# Refitting a helical minibinder to a TolC family protein

A lone tyrosine stands out among the aliphatic and charged side chains of this helical site on a TolC family protein from Pseudomonadota. The binder set against it was a 71-residue minibinder presenting two helices. All structures and binding effects here were computed, not measured.

Target sequence: DVYKETAEKQSDWSWELDYQRRNRQFGDMVSVQFTFDLPLFPESRQNPKIAAKHAELNQLEAEREALVREHTQQLEDDLAEYERLNRAVYRSQDSLLPLAKEKVGMTMASYRAGKSDLAPVITARRELIEARLKQIDFEEQRALTSARLYFAYGDTNQ

Starting binder: MKKEFSEKILKEIEEMMELYEEFMEETKKMIDDSDDDSDKRDELKAELEKLKKKYKKLEKIEDRFKKAIKE

Predicted structure:
Amino acid sequence: DVYKETAEKQSDWSWELDYQRRNRQFGDMVSVQFTFDLPLFPESRQNPKIAAKHAELNQLEAEREALVREHTQQLEDDLAEYERLNRAVYRSQDSLLPLAKEKVGMTMASYRAGKSDLAPVITARRELIEARLKQIDFEEQRALTSARLYFAYGDTNQ
Amino acid sequence: MKKEFSEKILKEIEEMMELYEEFMEETKKMIDDSDDDSDKRDELKAELEKLKKKYKKLEKIEDRFKKAIKE
């Protein structure tokens, strides 16, 4: 009785204290206490069909929890990947591609002035091609990651 | 997914072709500006021919992918 009244008052405080106590003992203590104190159906505890049903329910709950963890981990991975790709695309657009284009121009000017051979121009041109191809690859990966996020949340919300 | 991958490759080929077109145009202008230095002019002409060869290879690859996508 006292424990029951205390539990109801704790539920009014559910946001701050129930969270910590729930992680430790809350559900197990209440369920076990009622089961042990009321052996009104002792045959039900020794009934093989009831024990098998409880084991089946425990297995189904464990499978559900594993699926939730897997989905949560996949979501976190996809969000982190999207943010990484977004930063890579932004850096390429604002810095890496403009700098690669500038390097091509500078190596061309140095070659015209007689300060260098043609090899630096060829290298700078190769670097620009590689930078543009990498940006396209980042943009494609971002689109694929966005599509995975859409299917994970869009289909659920429908 | 296989169709989306083929379209990505085609876009990459077209982007590279655009860059090589720019490189060829820049090199042609450098050839025009190098009248007084025959060694530089010859070196630039050789580079332009290399760029043209790479561009033609890209055109052949682009054509093959366009045909494969239609099938």

A script chose the replacements, and each candidate was built on the best design so far and compared with it. Below, residues numbered up to 71 are the binder's, and higher numbers are the target's.

## p.Lys8Arg and p.Met16Leu

Relative to the starting design, p.Lys8Arg with p.Met16Leu was predicted to disfavor complex formation. On helix 1, Lys8 had formed a salt bridge with target Asp137, and Met16 had rested on Ile129 and Leu133. The binder now docked differently, with Arg8 grazing Tyr82 and Leu16 against Glu139 and Glu140. Neither replacement could be blamed alone.

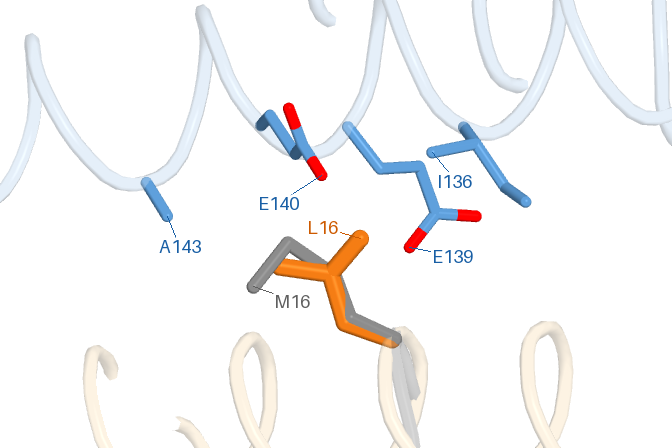
Binder p.Met16Leu near target Ile136, Glu139, Glu140 and Ala143, with the old binder laid onto the new pose (old side chain gray, new orange, target blue). These views use one predicted model apiece and draw its polar contacts as dashes; the text counts only contacts that most of the models share.

## p.Glu22Lys and p.Glu43Met

With p.Glu22Lys and p.Glu43Met, the complex was predicted to be more stable. Position 22 made no lasting contact either way. On helix 2, Met43 gave up the glutamate's hydrogen bond to target Tyr111 but stayed against Leu118, plausibly a better neighbor for a nonpolar side chain. The pose also shifted, bringing binder Phe5 onto Ala143. Both replacements were carried forward.

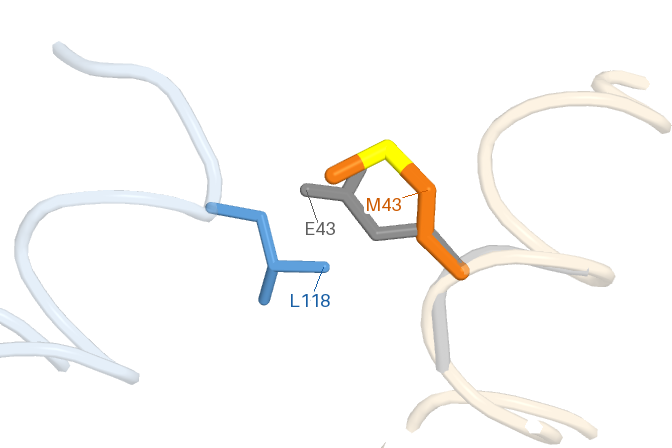
Binder p.Glu43Met beside target Leu118, with the old binder laid onto the new pose.

## p.Phe5Val and p.Glu47Ser

In the variant with p.Phe5Val and p.Glu47Ser, the modelled interaction was greatly weakened. Phe5 had leaned on target Ala143 and Glu47 on Ile122, and now no reliable placement emerged. Shortening both side chains may have removed support from both helices.

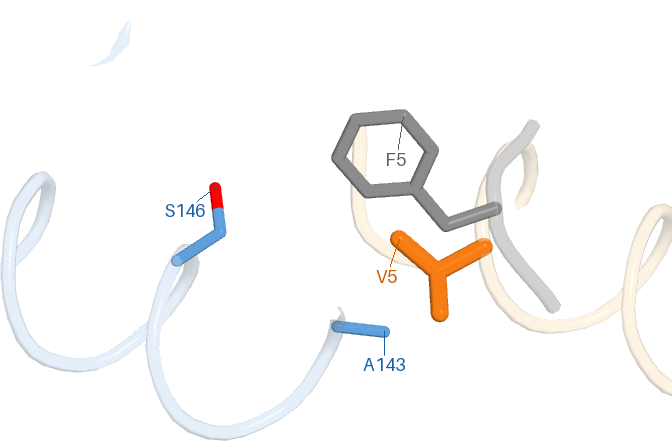
Binder p.Phe5Val near target Ala143 and Ser146, overlaid on the earlier pose.

## p.Lys50Glu and p.Lys54Glu

As for p.Lys50Glu and p.Lys54Glu, the binder ended up with better predicted binding. Neither helix 2 lysine had engaged the target steadily. Now Glu54 formed a salt bridge with target Arg126, Glu50 brushed it, and the existing Glu47 paired with it too. Acids probably suited the arginine's surroundings better than positive charges had. Both were kept.

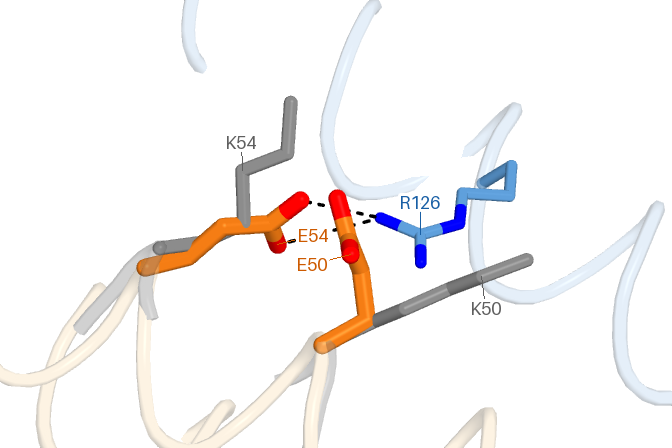
Binder p.Lys54Glu and p.Lys50Glu with target Arg126.

## p.Lys8Arg and p.Glu26Gln

Against the best design so far, p.Lys8Arg with p.Glu26Gln kept predicted affinity near baseline. Arg8 retained the lysine's salt bridge to target Glu139 but approached the similarly charged Arg142. Gln26 stayed on Met108 and exchanged a salt bridge to Arg125 for a hydrogen bond. These conservative changes were not adopted.

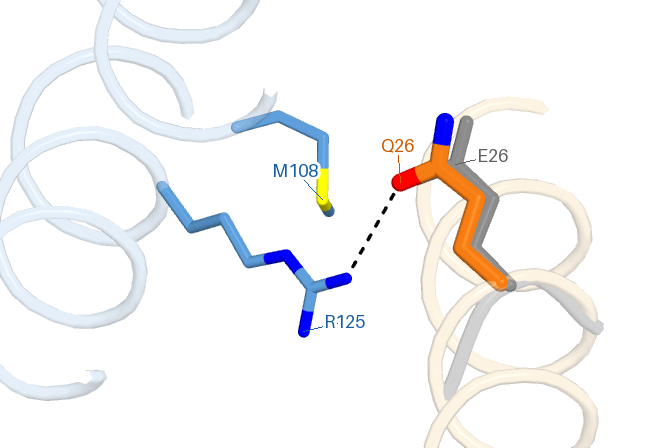
Binder p.Glu26Gln with target Met108 and Arg125, the old binder laid onto the new pose.

## p.Lys8Ala and p.Leu44Gln

After p.Lys8Ala and p.Leu44Gln, the binder was expected to bind far more loosely. Lys8 had paired with target Glu139 and Leu44 had lain against Leu118, but this candidate could not be placed with confidence. Losing the charge pair, making a hydrophobic contact polar, or both could explain it.

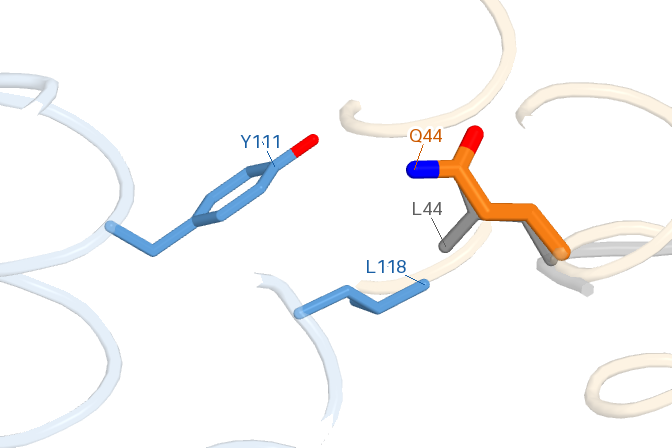
Binder p.Leu44Gln near target Tyr111 and Leu118, overlaid on the earlier pose.

## p.Ile9Leu and p.Thr27Val

In the model, p.Ile9Leu with p.Thr27Val seemed to disfavor complex formation strongly. Ile9 had only skimmed target Ile136, while Thr27 had hydrogen-bonded to Arg125. Valine lacks threonine's hydroxyl, but without a trustworthy new pose the cause remained uncertain.

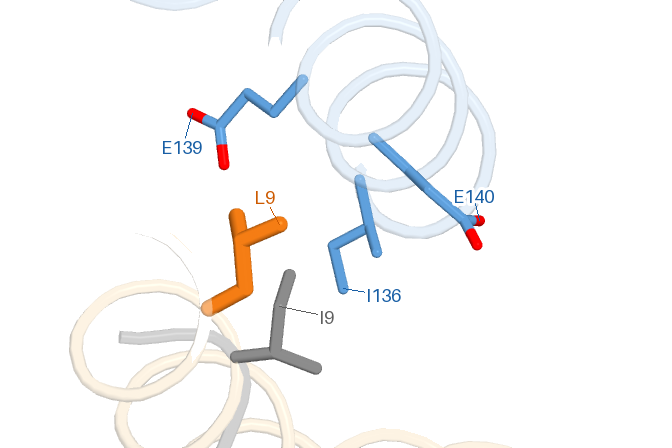
Binder p.Ile9Leu near target Ile136, Glu139 and Glu140.

## p.Met16Leu and p.Glu47Phe

Once the binder acquired p.Met16Leu and p.Glu47Phe, the computed complex was more stable. Leu16 kept methionine's contacts with target Arg132 and Leu133 and added Ile136. Phe47 stayed on Ile122 and, in place of a salt bridge to Arg126, lay against both Arg125 and Arg126. Arginine's long, flat-ended side chain can make a good surface for an aromatic ring.

Elsewhere, binder Lys40 gained a hydrogen bond to Tyr111, while the bond from Thr27 to Arg125 and the bridge from Glu54 to Arg126 disappeared. Broader packing apparently outweighed the polar losses, and both replacements were carried forward.

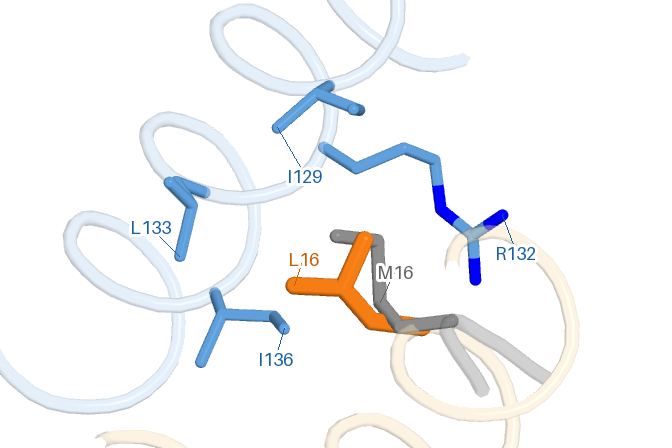
Binder p.Met16Leu among target Ile129, Arg132, Leu133 and Ile136.

## p.Leu19Ile and p.Phe47Met

In the candidate bearing p.Leu19Ile and p.Phe47Met, the predicted interaction was much weaker. As the pose shifted, position 19 moved from target Leu128 to Ile129 and Arg132. Met47 held Ile122 but neither Arg125 nor Arg126, suggesting that a flexible chain could not stand in for the ring.

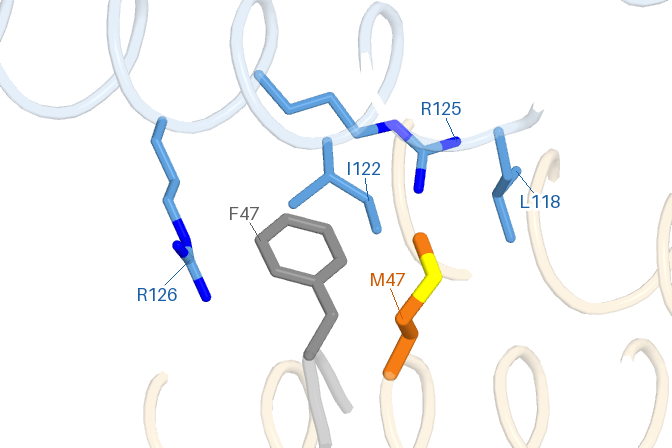
Binder p.Phe47Met with target Leu118, Ile122, Arg125 and Arg126.

## p.Ile13Val and p.Leu19Asn

With p.Ile13Val and p.Leu19Asn, the binder ended up binding worse in the model. Val13 settled onto target Ile136, which isoleucine had only grazed, and Asn19 traded packing on Leu128 for a hydrogen bond to Arg132. Farther off, binder Lys40 left Tyr111. The new bond may not have repaid the cost of stripping water from an amide.

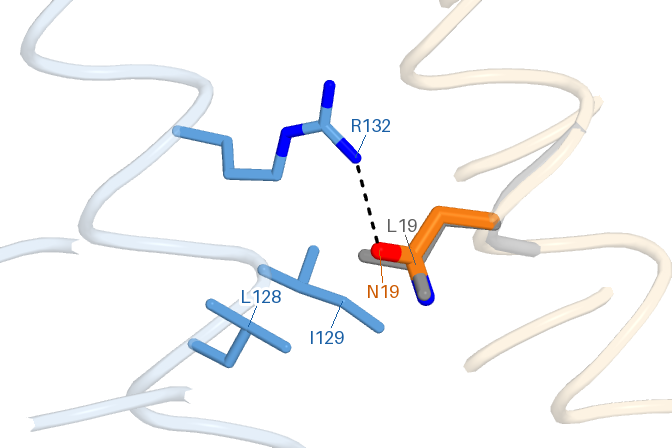
Binder p.Leu19Asn with target Leu128, Ile129 and Arg132.

## p.Lys2Pro and p.Leu51Ala

Compared with the best design so far, p.Lys2Pro with p.Leu51Ala sharply lowered predicted affinity. No convincing pose remained, although Lys2 had made no steady contact and Leu51 had scarcely reached target Ile129. The contacts did not explain this; the binder's own fold may have suffered.

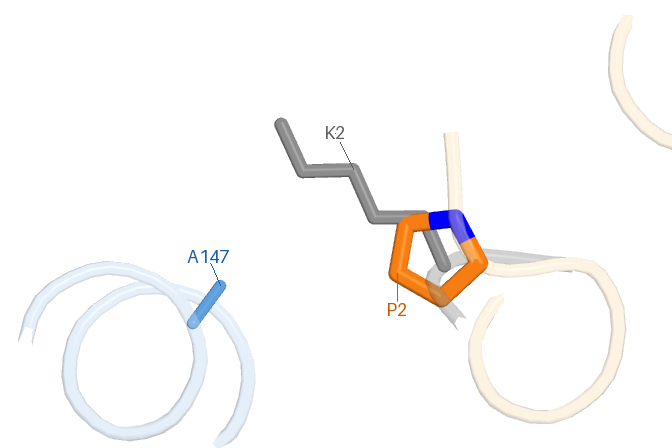
Binder p.Lys2Pro with target Ala147, overlaid on the earlier pose.

## p.Lys8Met and p.Ile9Phe

After p.Lys8Met and p.Ile9Phe, the binder was expected to bind about as before. Met8 removed a positive charge near target Arg142 but found no steady partner, and Phe9 extended isoleucine's contact with Glu139 to Glu140 and Ala143. Meanwhile binder Lys40 lost its hydrogen bond to Tyr111. The pair was not kept.

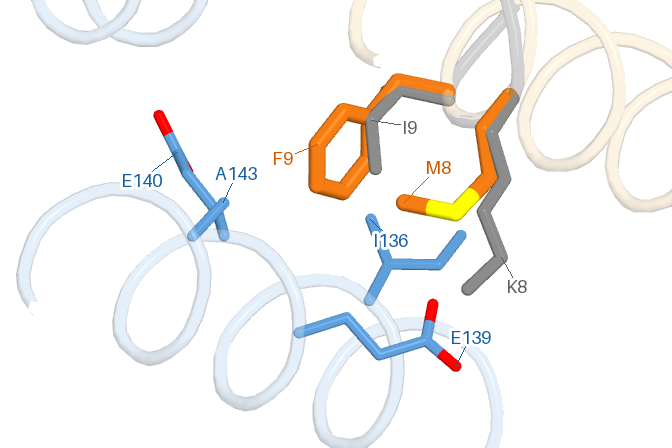
Binder p.Ile9Phe and p.Lys8Met near target Ile136, Glu139, Glu140 and Ala143, the old binder laid onto the new pose.

## p.Leu19Tyr and p.Phe47Trp

Relative to the best design so far, p.Leu19Tyr with p.Phe47Trp was computed to disfavor complex formation heavily. Tyr19 left target Leu128 for Arg132 and a hydrogen bond to Lys101. Trp47 kept phenylalanine's partners, Ile122, Arg125 and Arg126, but binder Glu50 no longer lay against Arg126. Either larger ring may have fitted poorly, though the contacts hardly explained so large a loss.

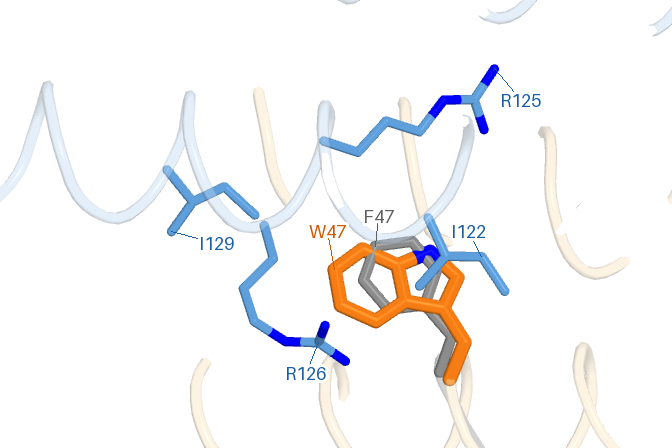
Binder p.Phe47Trp with target Ile122, Arg125, Arg126 and Ile129.

## p.Glu12Leu and p.Glu15Gln

With p.Glu12Leu and p.Glu15Gln, the modelled complex was about as stable as before. Leu12 stayed on target Ile136 and turned a like-charge approach to Glu139 into packing, while Gln15 surrendered the salt bridge to Arg132. Gain and loss may have cancelled, and neither replacement was retained.

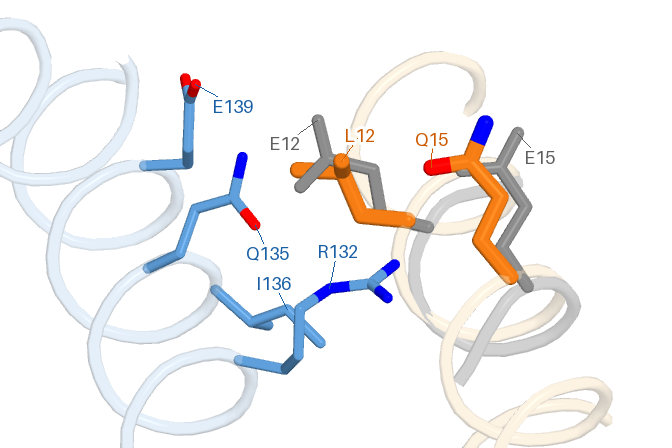
Binder p.Glu12Leu and p.Glu15Gln with target Arg132, Gln135, Ile136 and Glu139.

## p.Phe47Leu and p.Glu50Ala

In the variant with p.Phe47Leu and p.Glu50Ala, the computed interaction was severely weakened. Leu47 kept target Ile122 but lost Arg125 and Arg126, and Ala50 lost the glutamate's packing and salt bridge with Arg126. Uncovering that arginine was a likely cause, to which both replacements contributed.

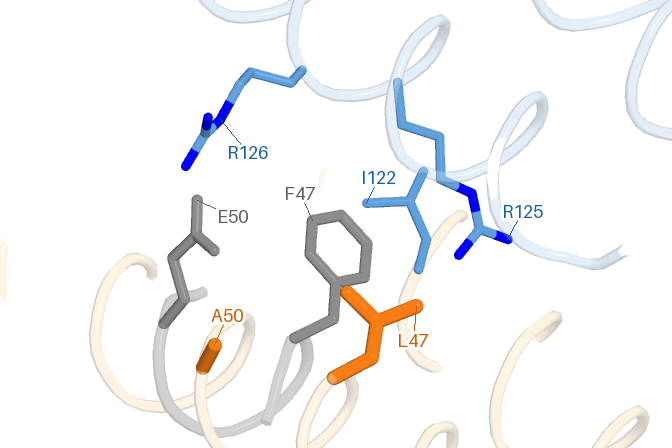
Binder p.Phe47Leu and p.Glu50Ala with target Ile122, Arg125 and Arg126.

## p.Glu26Asp and p.Met43Leu

As for p.Glu26Asp and p.Met43Leu, predicted binding ended up much the same. The shorter Asp26 still bridged to target Arg125. Leu43 kept Leu118 while giving up Ala119 and Ile122, so methionine's extra reach seemed dispensable. The best design so far stood.

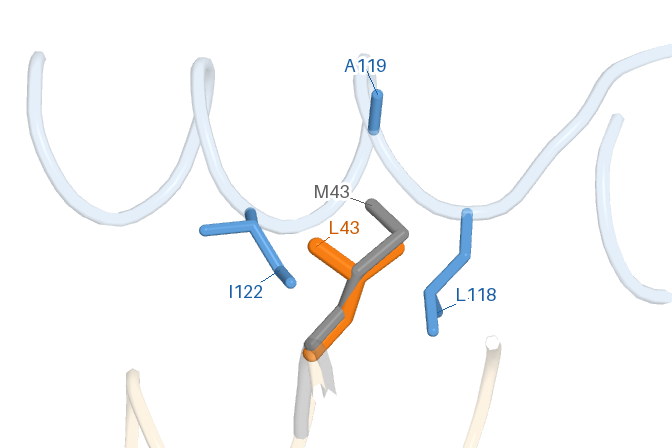
Binder p.Met43Leu with target Leu118, Ala119 and Ile122.

## p.Phe5Trp and p.Leu19Ala

Against the same baseline, p.Phe5Trp with p.Leu19Ala lowered predicted affinity. Trp5 added target Arg142 to the existing Ala143 contact. Ala19 fell short of Leu128, which binder Phe23 picked up. Either added bulk at 5 or lost bulk at 19 could have been responsible.

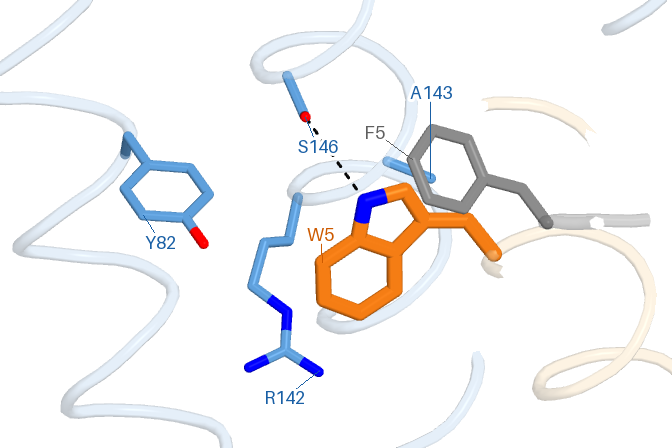
Binder p.Phe5Trp with target Tyr82, Arg142, Ala143 and Ser146.

## p.Leu19Ala and p.Glu50Asp

After p.Leu19Ala and p.Glu50Asp, the binder was predicted to bind roughly as before. Ala19 lost target Leu128 and merely brushed Arg132, while Asp50 preserved the salt bridge to Arg126. Leucine thus appeared inessential at 19, casting suspicion on Trp5 in the preceding candidate. Neither replacement was carried forward.

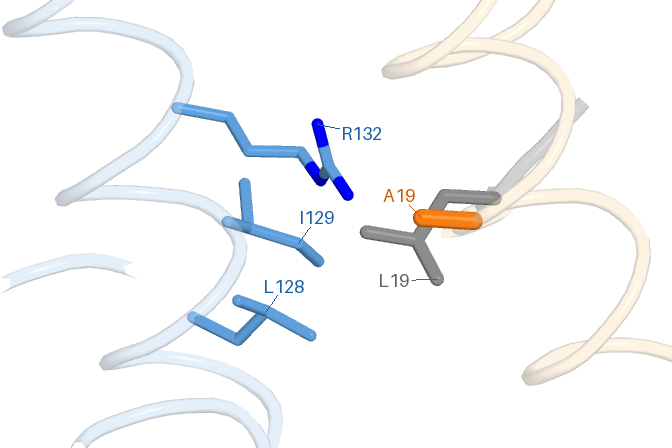
Binder p.Leu19Ala with target Leu128, Ile129 and Arg132.

## p.Met30Tyr and p.Leu51Phe

In the model, p.Met30Tyr with p.Leu51Phe strongly disfavored complex formation. Met30 had nestled against target Met108 and Tyr111, and Leu51 had just reached Ile129. No dependable pose emerged, perhaps because the rigid rings crowded the interface or the binder's core.

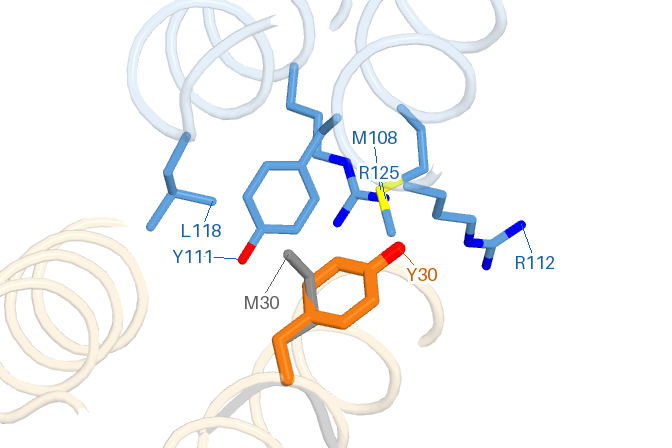
Binder p.Met30Tyr near target Met108, Tyr111, Arg112, Leu118 and Arg125, overlaid on the earlier pose.

## The best design and what the target favors

The best design overall carried p.Met16Leu, p.Glu22Lys, p.Glu43Met, p.Glu47Phe, p.Lys50Glu and p.Lys54Glu. It was predicted to bind far better than the start, with a confidently modelled interface.

Final binder: MKKEFSEKILKEIEELMELYEKFMEETKKMIDDSDDDSDKRDMLKAFLEELKKEYKKLEKIEDRFKKAIKE

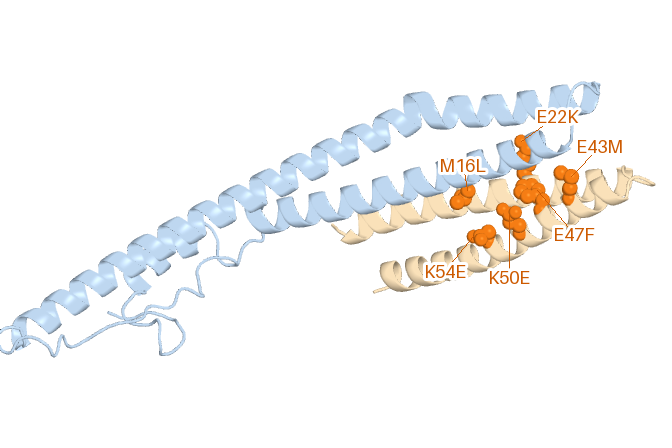
The whole final complex, with the target pale blue, the binder pale orange and side chains that differ from the start as orange spheres.

Because replacements came in pairs, preferences at single positions remain inferences. On binder helix 2, the predictions favored phenylalanine at 47, lying across target Ile122, Arg125 and Arg126, with glutamate or aspartate at 50 to pair with Arg126. They also favored nonpolar side chains at 43 and 44 against target Leu118, alongside Lys40 at Tyr111.

On helix 1, the favored design placed Phe5 on target Ala143, Leu16 on Leu133 and Ile136, Tyr20 and Phe23 on Ile129, and Met30 on Met108 and Tyr111. Acids at 15 and 26 met Arg132 and Arg125, though glutamine was tolerated at each.

The predictions went against every candidate that exchanged Phe47, whether for methionine, leucine or tryptophan. They also disfavored those that resized Phe5 or Leu51, made Leu44 polar, or put isoleucine, asparagine or tyrosine at 19. Extra contacts alone did not ensure a predicted gain: the preference was for well-fitted hydrophobic side chains, with acids beside the target's arginines.